Single replacements in a minibinder against Pneumocystis tubulin-specific chaperone A

The starting design is an 82-residue minibinder that lays two helices against a largely helical surface of Pneumocystis tubulin-specific chaperone A. All structures and binding outcomes here are computed, and none comes from an experiment.

Target sequence: MGLKLDFSEKQKSEMDSDDKNISSIHFSHSSGSSQAPSARELEIKIGTIKRLIRDLSVYKEELKTEEDRYLKWKEDGEDEYVLRKQKQVINECWRMIPDTERRLAYALEKLRQDQMEGKITEEDIFCVETMVKEAGIVIEHSR

Starting design: MGIRKRLREIIEEIERIHERAERLREELLAKAEGGDEEAEEIADKVWDAIMSLRSAFHDVLYALMAARGYVDEDEAYARHFQ

The predicted pose of the binder on its target:
């Protein structure tokens, strides 16, 4: 995360309706219409996607920075141990980028399945896909 | 043991810890995909630690670079005074 996002969403530590939840448990024994994942489960999936987007952006930016650093250190005549360790940093970025892309593609596929099942709105999935696109991420789907 | 060797050992320990943290975070993210809410939060904290380890890795690399001229002097000094 390069910029300070405004995390001052004052956490609406929403007051929970305490005793009513217990009564609801007893009242809802009939396994009503809980066919969709809970809102919390959906929030977690979206949060994971946002985090993967941030990770990918960080690795890509680091890759550029670390490659520039390697070239500068090599031009400056730094010894082979230093250059080898810097190359290891570059190689880690190269490994983590496709790994993060695969995880992101998987998370997005799961979210699209939720959309087709009516568990997530078109607005929410559009927002997530827009975030991915604006981050410059190309997602390959398994067919 | 000379200063440069000690710096290299520190670098390699940071590298090992960083790799362990990365693997742990991968496991936590997989658990979060399966609905483990606590794993998502823990993965976030591990992410912060991973970024700090990368920064520390580079700081020690820069310290090693600054110690470039010490290798022979430190070893020569140690032999001279032992």
């Amino acid at each position: 995360m390069g910029l300070k996002l405004d995390f001052s969403e004052k956490q609406k530590s929403e007051m929970d309706s305490d005793d009513k939840n217990i009564s609801s448990i007893h009242f809802s024994h009939s396994s009503g219409s809980s066919q969709a994942p809970s809102a919390r489960e959906l929030e977690i999936k979206i949060g994971t996607i946002k985090r993967l987007i941030r990770d990918l952006s960080v690795y890509k930016e680091e890759l550029k920075t670390e490659e520039d650093r390697y070239l500068k250190w090599k031009e400056d005549g730094e010894d082979e141990y230093v250059l080898r360790k810097q190359k290891q940093v570059i190689n880690e970025c190269w490994r983590m980028i496709p790994d993060t892309e695969r995880r992101l593609a998987y998370a997005l596929e799961k979210l699209r399945q939720d959309q087709m099942e009516g568990k997530i709105t078109e607005e929410d999935i559009f927002c997530v896909e827009t975030m991915v696109k604006e981050a410059g991420i190309v997602i390959e789907h398994s067919r | 043991m000379g200063i440069r060797k000690r710096l290299r050992e520190i670098i390699e320990e940071i590298e090992r810890i960083h790799e362990r943290a990365e693997r742990l975070r991968e496991e936590l993210l997989a658990k979060a995909e399966g609905g483990d809410e606590e794993a998502e939060e823990i993965a976030d904290k591990v992410w912060d630690a991973i970024m700090s380890l990368r920064s520390a890795f580079h700081d020690v690399l820069y310290a090693l670079m600054a110690a470039r001229g010490y290798v022979d002097e430190d070893e020569a000094y140690a032999r001279h005074f032992q």

Binder helix 2 packs W47 against target V58 and Y59, and F57, L61 and M65 against a patch that includes target W73, V82, K85 and V89. Helix 1 runs past target Y81 and K85, and salt bridges flank both helices. Residues belong to the binder unless marked as the target's. Each candidate is compared with the baseline, the best design up to that point.

Candidate 1. With E40Q, the binder is predicted to bind about as tightly as before. In helix 2, E40 hydrogen-bonds to target T48 and forms a salt bridge with target R51. The neutral glutamine keeps the hydrogen bond and packs against the arginine. A new salt bridge between R8 and target D79 may offset the lost one. The baseline stands.

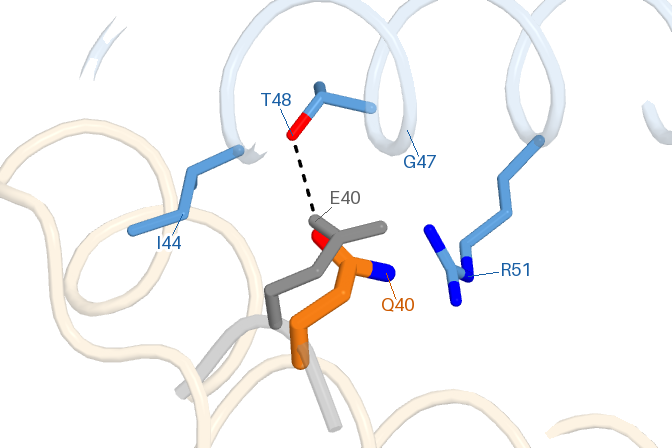
E40Q beside target I44, G47, T48 and R51, with the old side chain gray, the new one orange and target residues blue. Throughout, dashed lines are the polar contacts of just the one model drawn; the description keeps to bonds found in a majority of the models.

Candidate 2. Y62E is predicted to improve recognition of the target. The helix 2 tyrosine hydrogen-bonds to target R69 and packs against target W73, whereas glutamate only grazes them. The binder shifts, losing the links from R4 to target D79 and from H18 to target E92. These losses do not explain a gain, although an acid may suit the nearby arginine. Y62E enters the baseline.

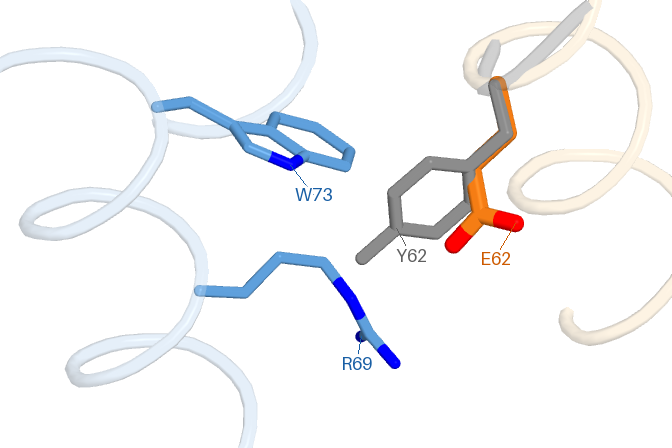
Y62E near target R69 and W73, with the old binder overlaid on the new pose.

Candidate 3. Computed binding strength for E12M is far below the baseline's. E12, in helix 1, hydrogen-bonds to target Y81, while methionine makes only glancing contact. A nonpolar side chain is probably a poor substitute for a hydrogen-bond acceptor here. E12 stays.

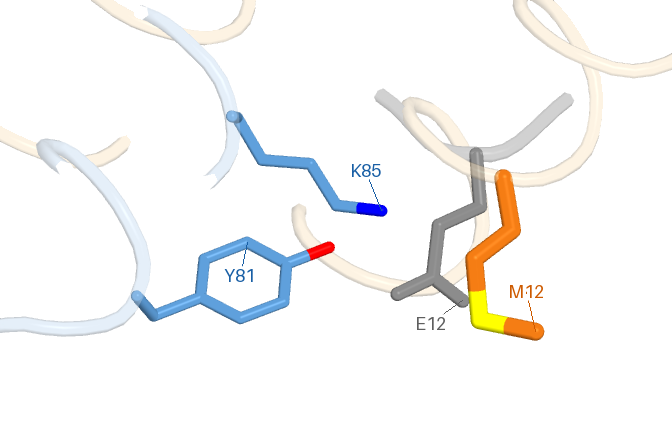
E12M with target Y81 and K85.

Candidate 4. With F57W, modelled binding is essentially unchanged. Both aromatic side chains pack from helix 2 against target K85 and V89. The pose adjusts, and E26 gains a salt bridge with target R103. The site seems to accommodate a larger ring without rewarding it, and F57 is retained.

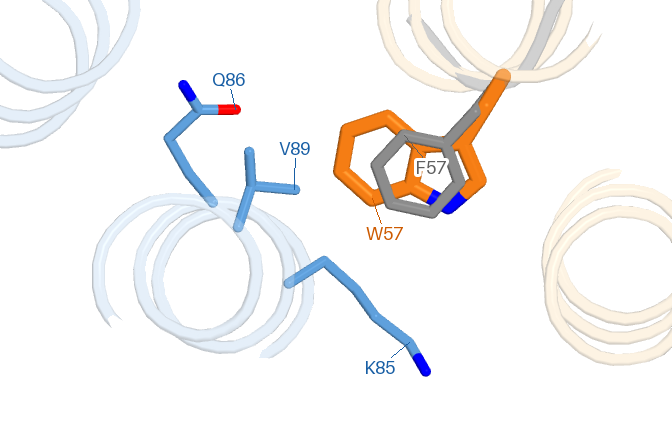
F57W with target K85, Q86 and V89, the old binder superposed on the new pose.

Candidate 5. E40Q, now made alongside Y62E, is expected to weaken recognition. In this baseline, E40 lies only lightly against target G47 and R51. Glutamine packs against target T48 and R51 as the binder moves. The added packing does not account for the decline, but the contrast with candidate 1 suggests that the effect of removing this charge depends on the rest of the design. E40 stays.

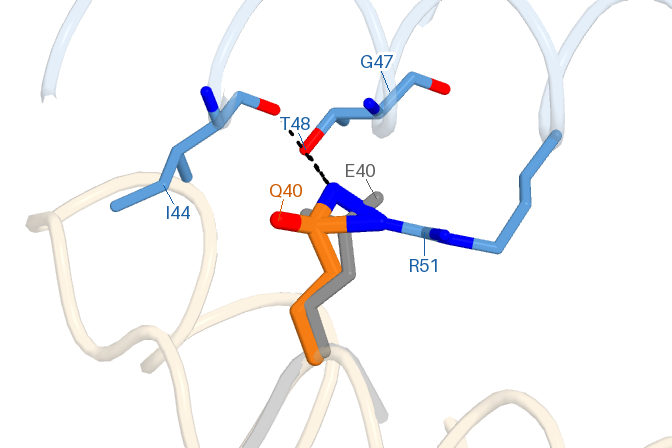
E40Q with target I44, G47, T48 and R51, the old binder overlaid on the new pose.

Candidate 6. Predicted affinity for M65E is much lower than for the baseline. The helix 2 methionine packs against target W73, E78 and V82. Glutamate loses the tryptophan contact and brings a negative charge close to target E78 and D79. Repulsion and lost hydrophobic packing probably outweigh the contacts gained elsewhere, including a salt bridge from E26 to target R103. M65 is kept.

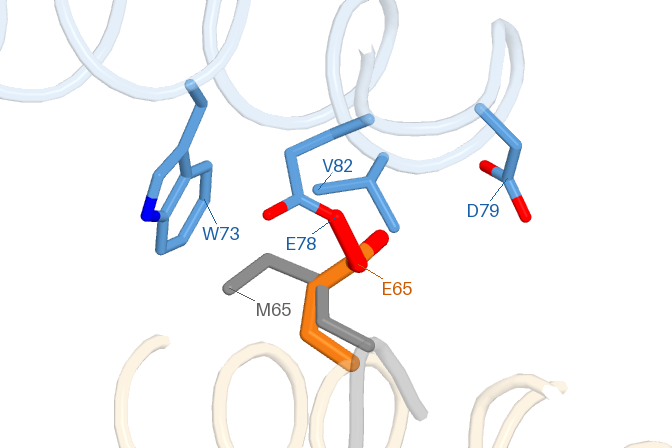
M65E among target W73, E78, D79 and V82.

Candidate 7. With E15K, the binder is predicted to bind far less tightly. E15, in helix 1, both packs against target K85 and forms a salt bridge with it. The variant cannot be placed reliably, so its contacts are unknown, but setting one lysine opposite another plausibly turns attraction into repulsion. The baseline is unchanged.

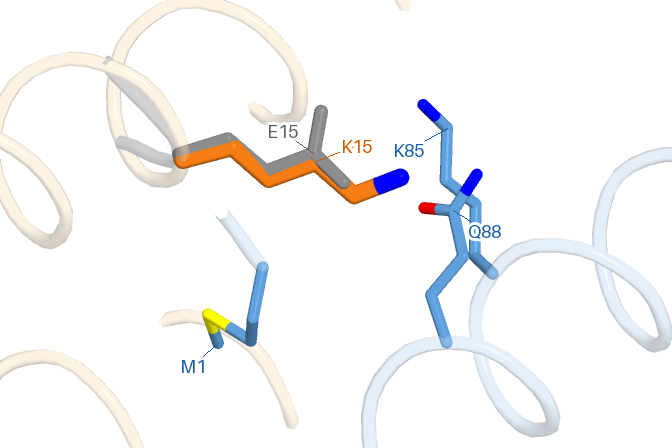
E15K with target M1, K85 and Q88, the variant superposed on the earlier design's pose.

Candidate 8. Should R25K be made, predicted recognition deteriorates. The helix 1 arginine forms a salt bridge with target D55, despite lying near target R51 and R54. In the shifted pose, lysine merely brushes target Y59, M96 and D99. E37 also loses its salt bridge with target R40, while D44 gains one with target R51. Charge alone seems insufficient, perhaps because arginine's reach and broad tip suit the aspartate better. R25 stays.

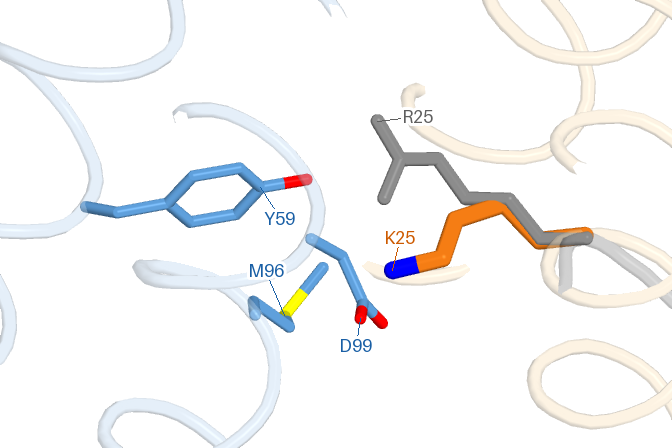
R25K with target Y59, M96 and D99, the old binder overlaid on the new pose.

Candidate 9. Computed binding strength for R8K is about level with the baseline's. Both residues pack from helix 1 against target Y81, and the lysine variant adds a backbone hydrogen bond to it. R4 also regains its salt bridge with target D79. Either long, basic side chain appears adequate against the ring, and R8 is retained.

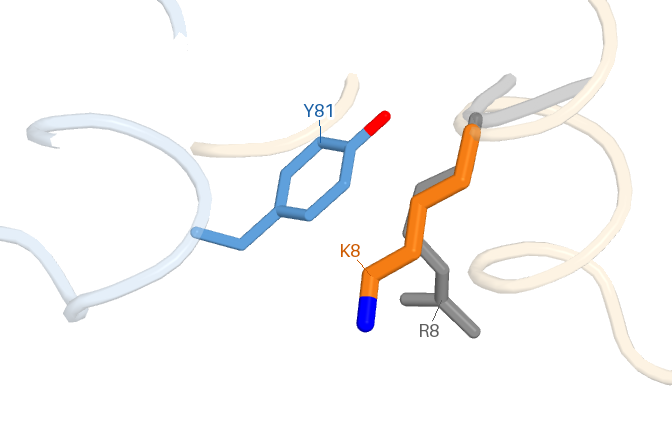
R8K beside target Y81.

Candidate 10. With I11G, modelled binding is far weaker. The helix 1 isoleucine has only marginal contact with target Y81, and glycine has no persistent contact at all. As the pose changes, L64 gains packing against target V82 and H58 loses its hydrogen bond to target Q86. So little direct contact is at stake that the cause may be internal, since glycine tends to destabilize helices and leaves a gap in their packing. I11 stays.

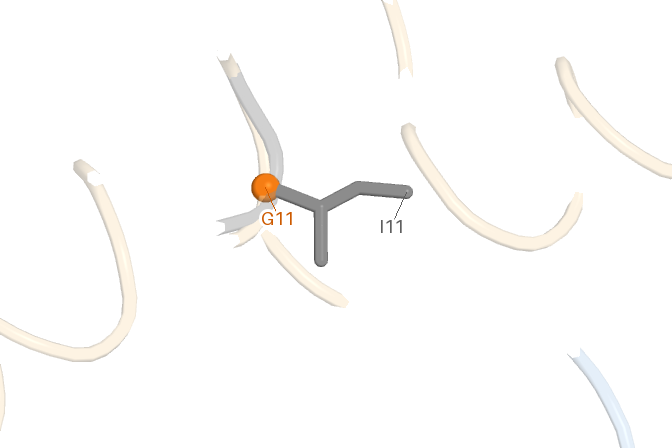
I11G, with the old binder overlaid on the new pose and no target residue near enough to draw.

Candidate 11. E12H is expected to impair recognition. The glutamate's hydrogen bond to target Y81 disappears, and histidine holds no lasting contact with the target. Together with E12M, this suggests that the position needs an acceptor able to reach the tyrosine, and that polarity alone is not enough. The baseline stands.

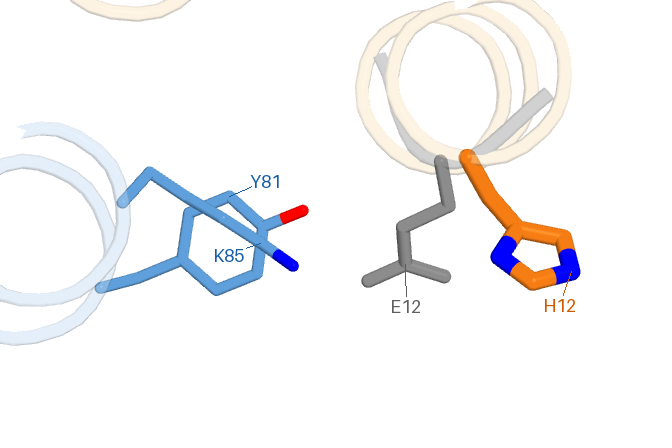
E12H with target Y81 and K85.

Candidate 12. Predicted affinity for M51A is higher than for the baseline. The helix 2 methionine only skims target V58 and E62. With alanine, the binder repositions and packs this residue against target L5, in a loop near the N-terminus, while E12 gains a salt bridge with target K85. Removing bulk that contributes little may let the surfaces fit together better. M51A joins Y62E in the baseline.

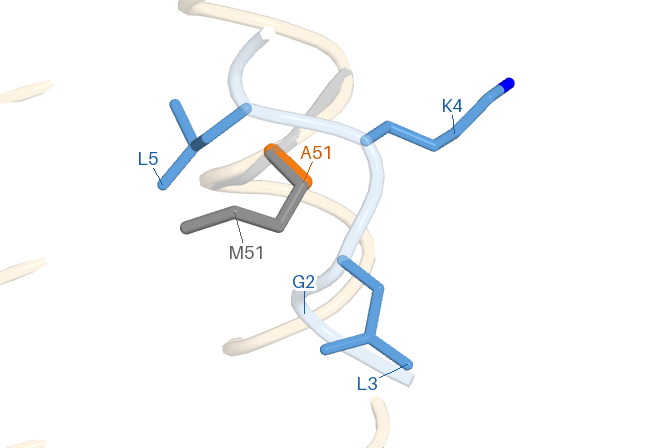
M51A with target G2, L3, K4 and L5, the old binder superposed on the new pose.

Candidate 13. With D44K, the binder is predicted to bind less tightly. D44, in helix 2, now forms a salt bridge with target R54, whereas lysine finds no stable partner. The binder shifts, and E33 gains a salt bridge with target R103, apparently without making up the loss. This arginine-rich stretch of the target probably favors an acid opposite it. D44 is kept.

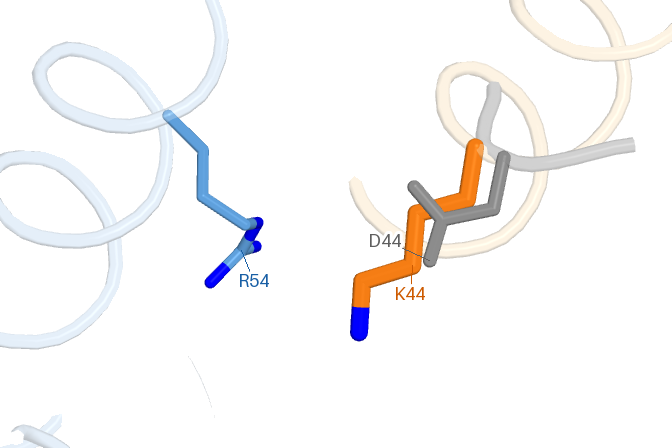
D44K beside target R54.

Candidate 14. E62L is predicted to worsen recognition sharply. Leucine packs against target R69 and W73, which glutamate hardly contacts, and the pose changes. Helix 1 gains contacts with target K85, Q88 and E92, but loses the packing of E15 on target K85, the packing of L29 on target R51 and the salt bridge from R25 to target D55. Both tyrosine and leucine touch this site more than glutamate does, yet fare worse, suggesting that packing here may cost a better fit elsewhere. E62 stays.

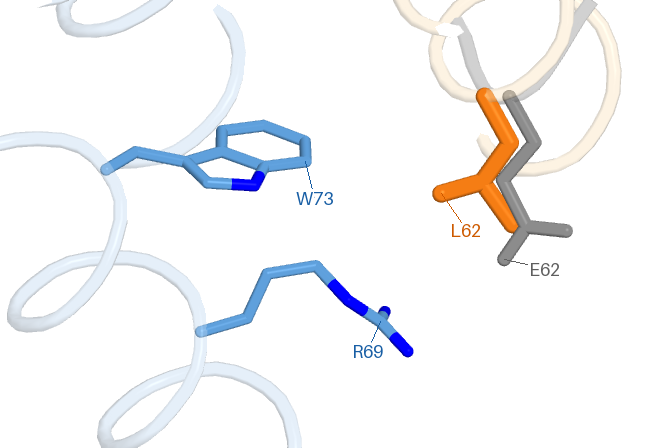
E62L with target R69 and W73, the old binder overlaid on the new pose.

Candidate 15. Computed binding strength for E40R falls far below the baseline's. E40 forms a salt bridge with target R51 in this design, and arginine instead packs against that residue, like charge against like. The binder moves, taking L29 off target R51 and E33 off target T48. Repulsion would explain why reversing the charge costs more than neutralizing it did in the earlier designs. E40 is retained.

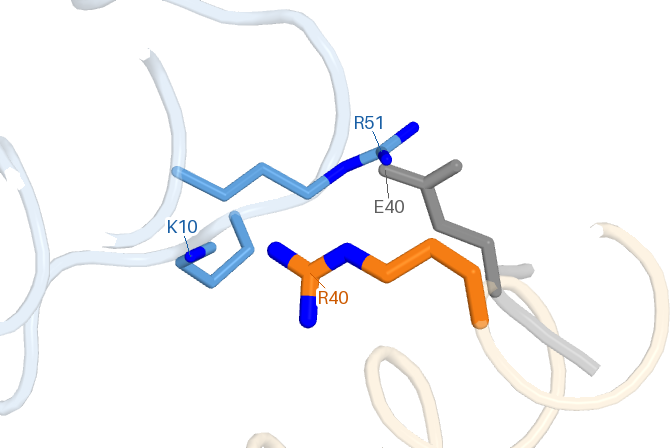
E40R with target K10 and R51.

Candidate 16. With E12D, modelled binding is weaker. Aspartate preserves both the hydrogen bond to target Y81 and the salt bridge with target K85, so the contacts leave the decline unexplained. Its shorter reach or lower helix propensity may be responsible. E12 stays.

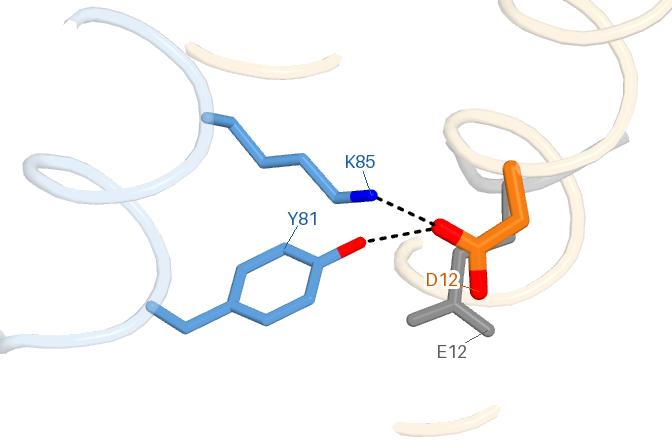
E12D with target Y81 and K85.

Candidate 17. Should L61F be made, predicted recognition deteriorates greatly. L61 packs from helix 2 among target W73, V82 and K85, while the variant yields no dependable binding arrangement. A larger, rigid ring may not fit the space that leucine fills. L61 is kept.

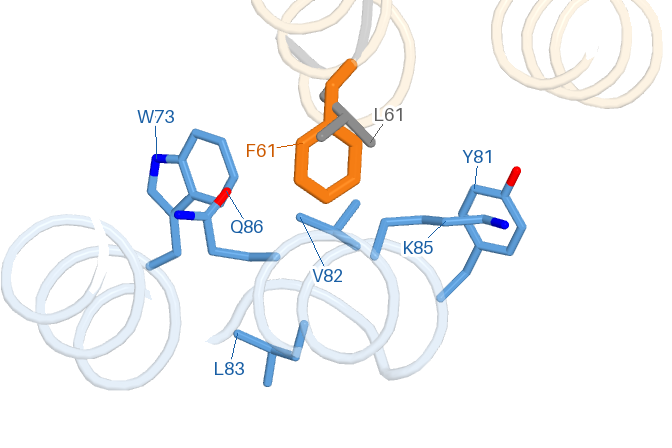
L61F with target W73, Y81, V82, L83, K85 and Q86, the variant superposed on the earlier design's pose.

The best design overall is M51A+Y62E. It is predicted to bind far better than the starting design, and its interface is modelled with confidence.

Final design: MGIRKRLREIIEEIERIHERAERLREELLAKAEGGDEEAEEIADKVWDAIASLRSAFHDVLEALMAARGYVDEDEAYARHFQ

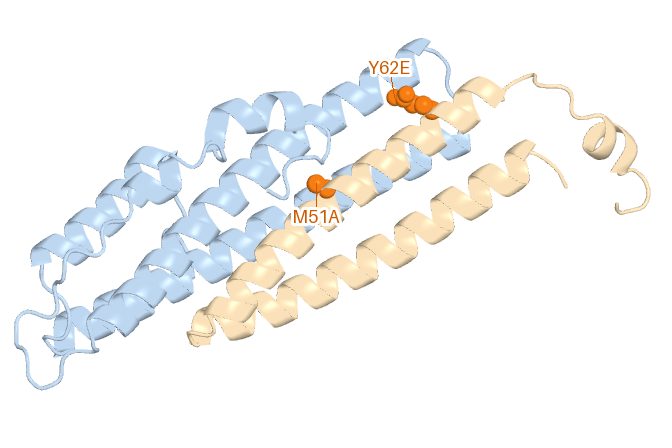
The whole final complex, with the target pale blue, the binder pale orange and the side chains of M51A+Y62E as orange spheres.

The predictions favor a fitted hydrophobic patch bordered by complementary charges. Against target W73, V82, K85 and V89, they favor leucine at binder position 61, methionine at 65 and either phenylalanine or tryptophan at 57. W47 and H58 also contribute contacts, although neither is varied here.

Around that patch, the preferred side chains are glutamates at 12 and 15 for target Y81 and K85, acids at 40 and 44 for target R51 and R54, and arginine at 25 for target D55. Position 8 accepts arginine or lysine. Alanine at 51 and glutamate at 62 are favored over the more hydrophobic or bulkier residues tried, apparently through the overall fit.

The predictions argue against positive charges facing the target's basic residues, an acid beside target E78 and D79, a phenylalanine ring at 61 and glycine at 11. Even replacements that keep the charge are disfavored at 12 and 25, where side-chain length and shape seem to matter too.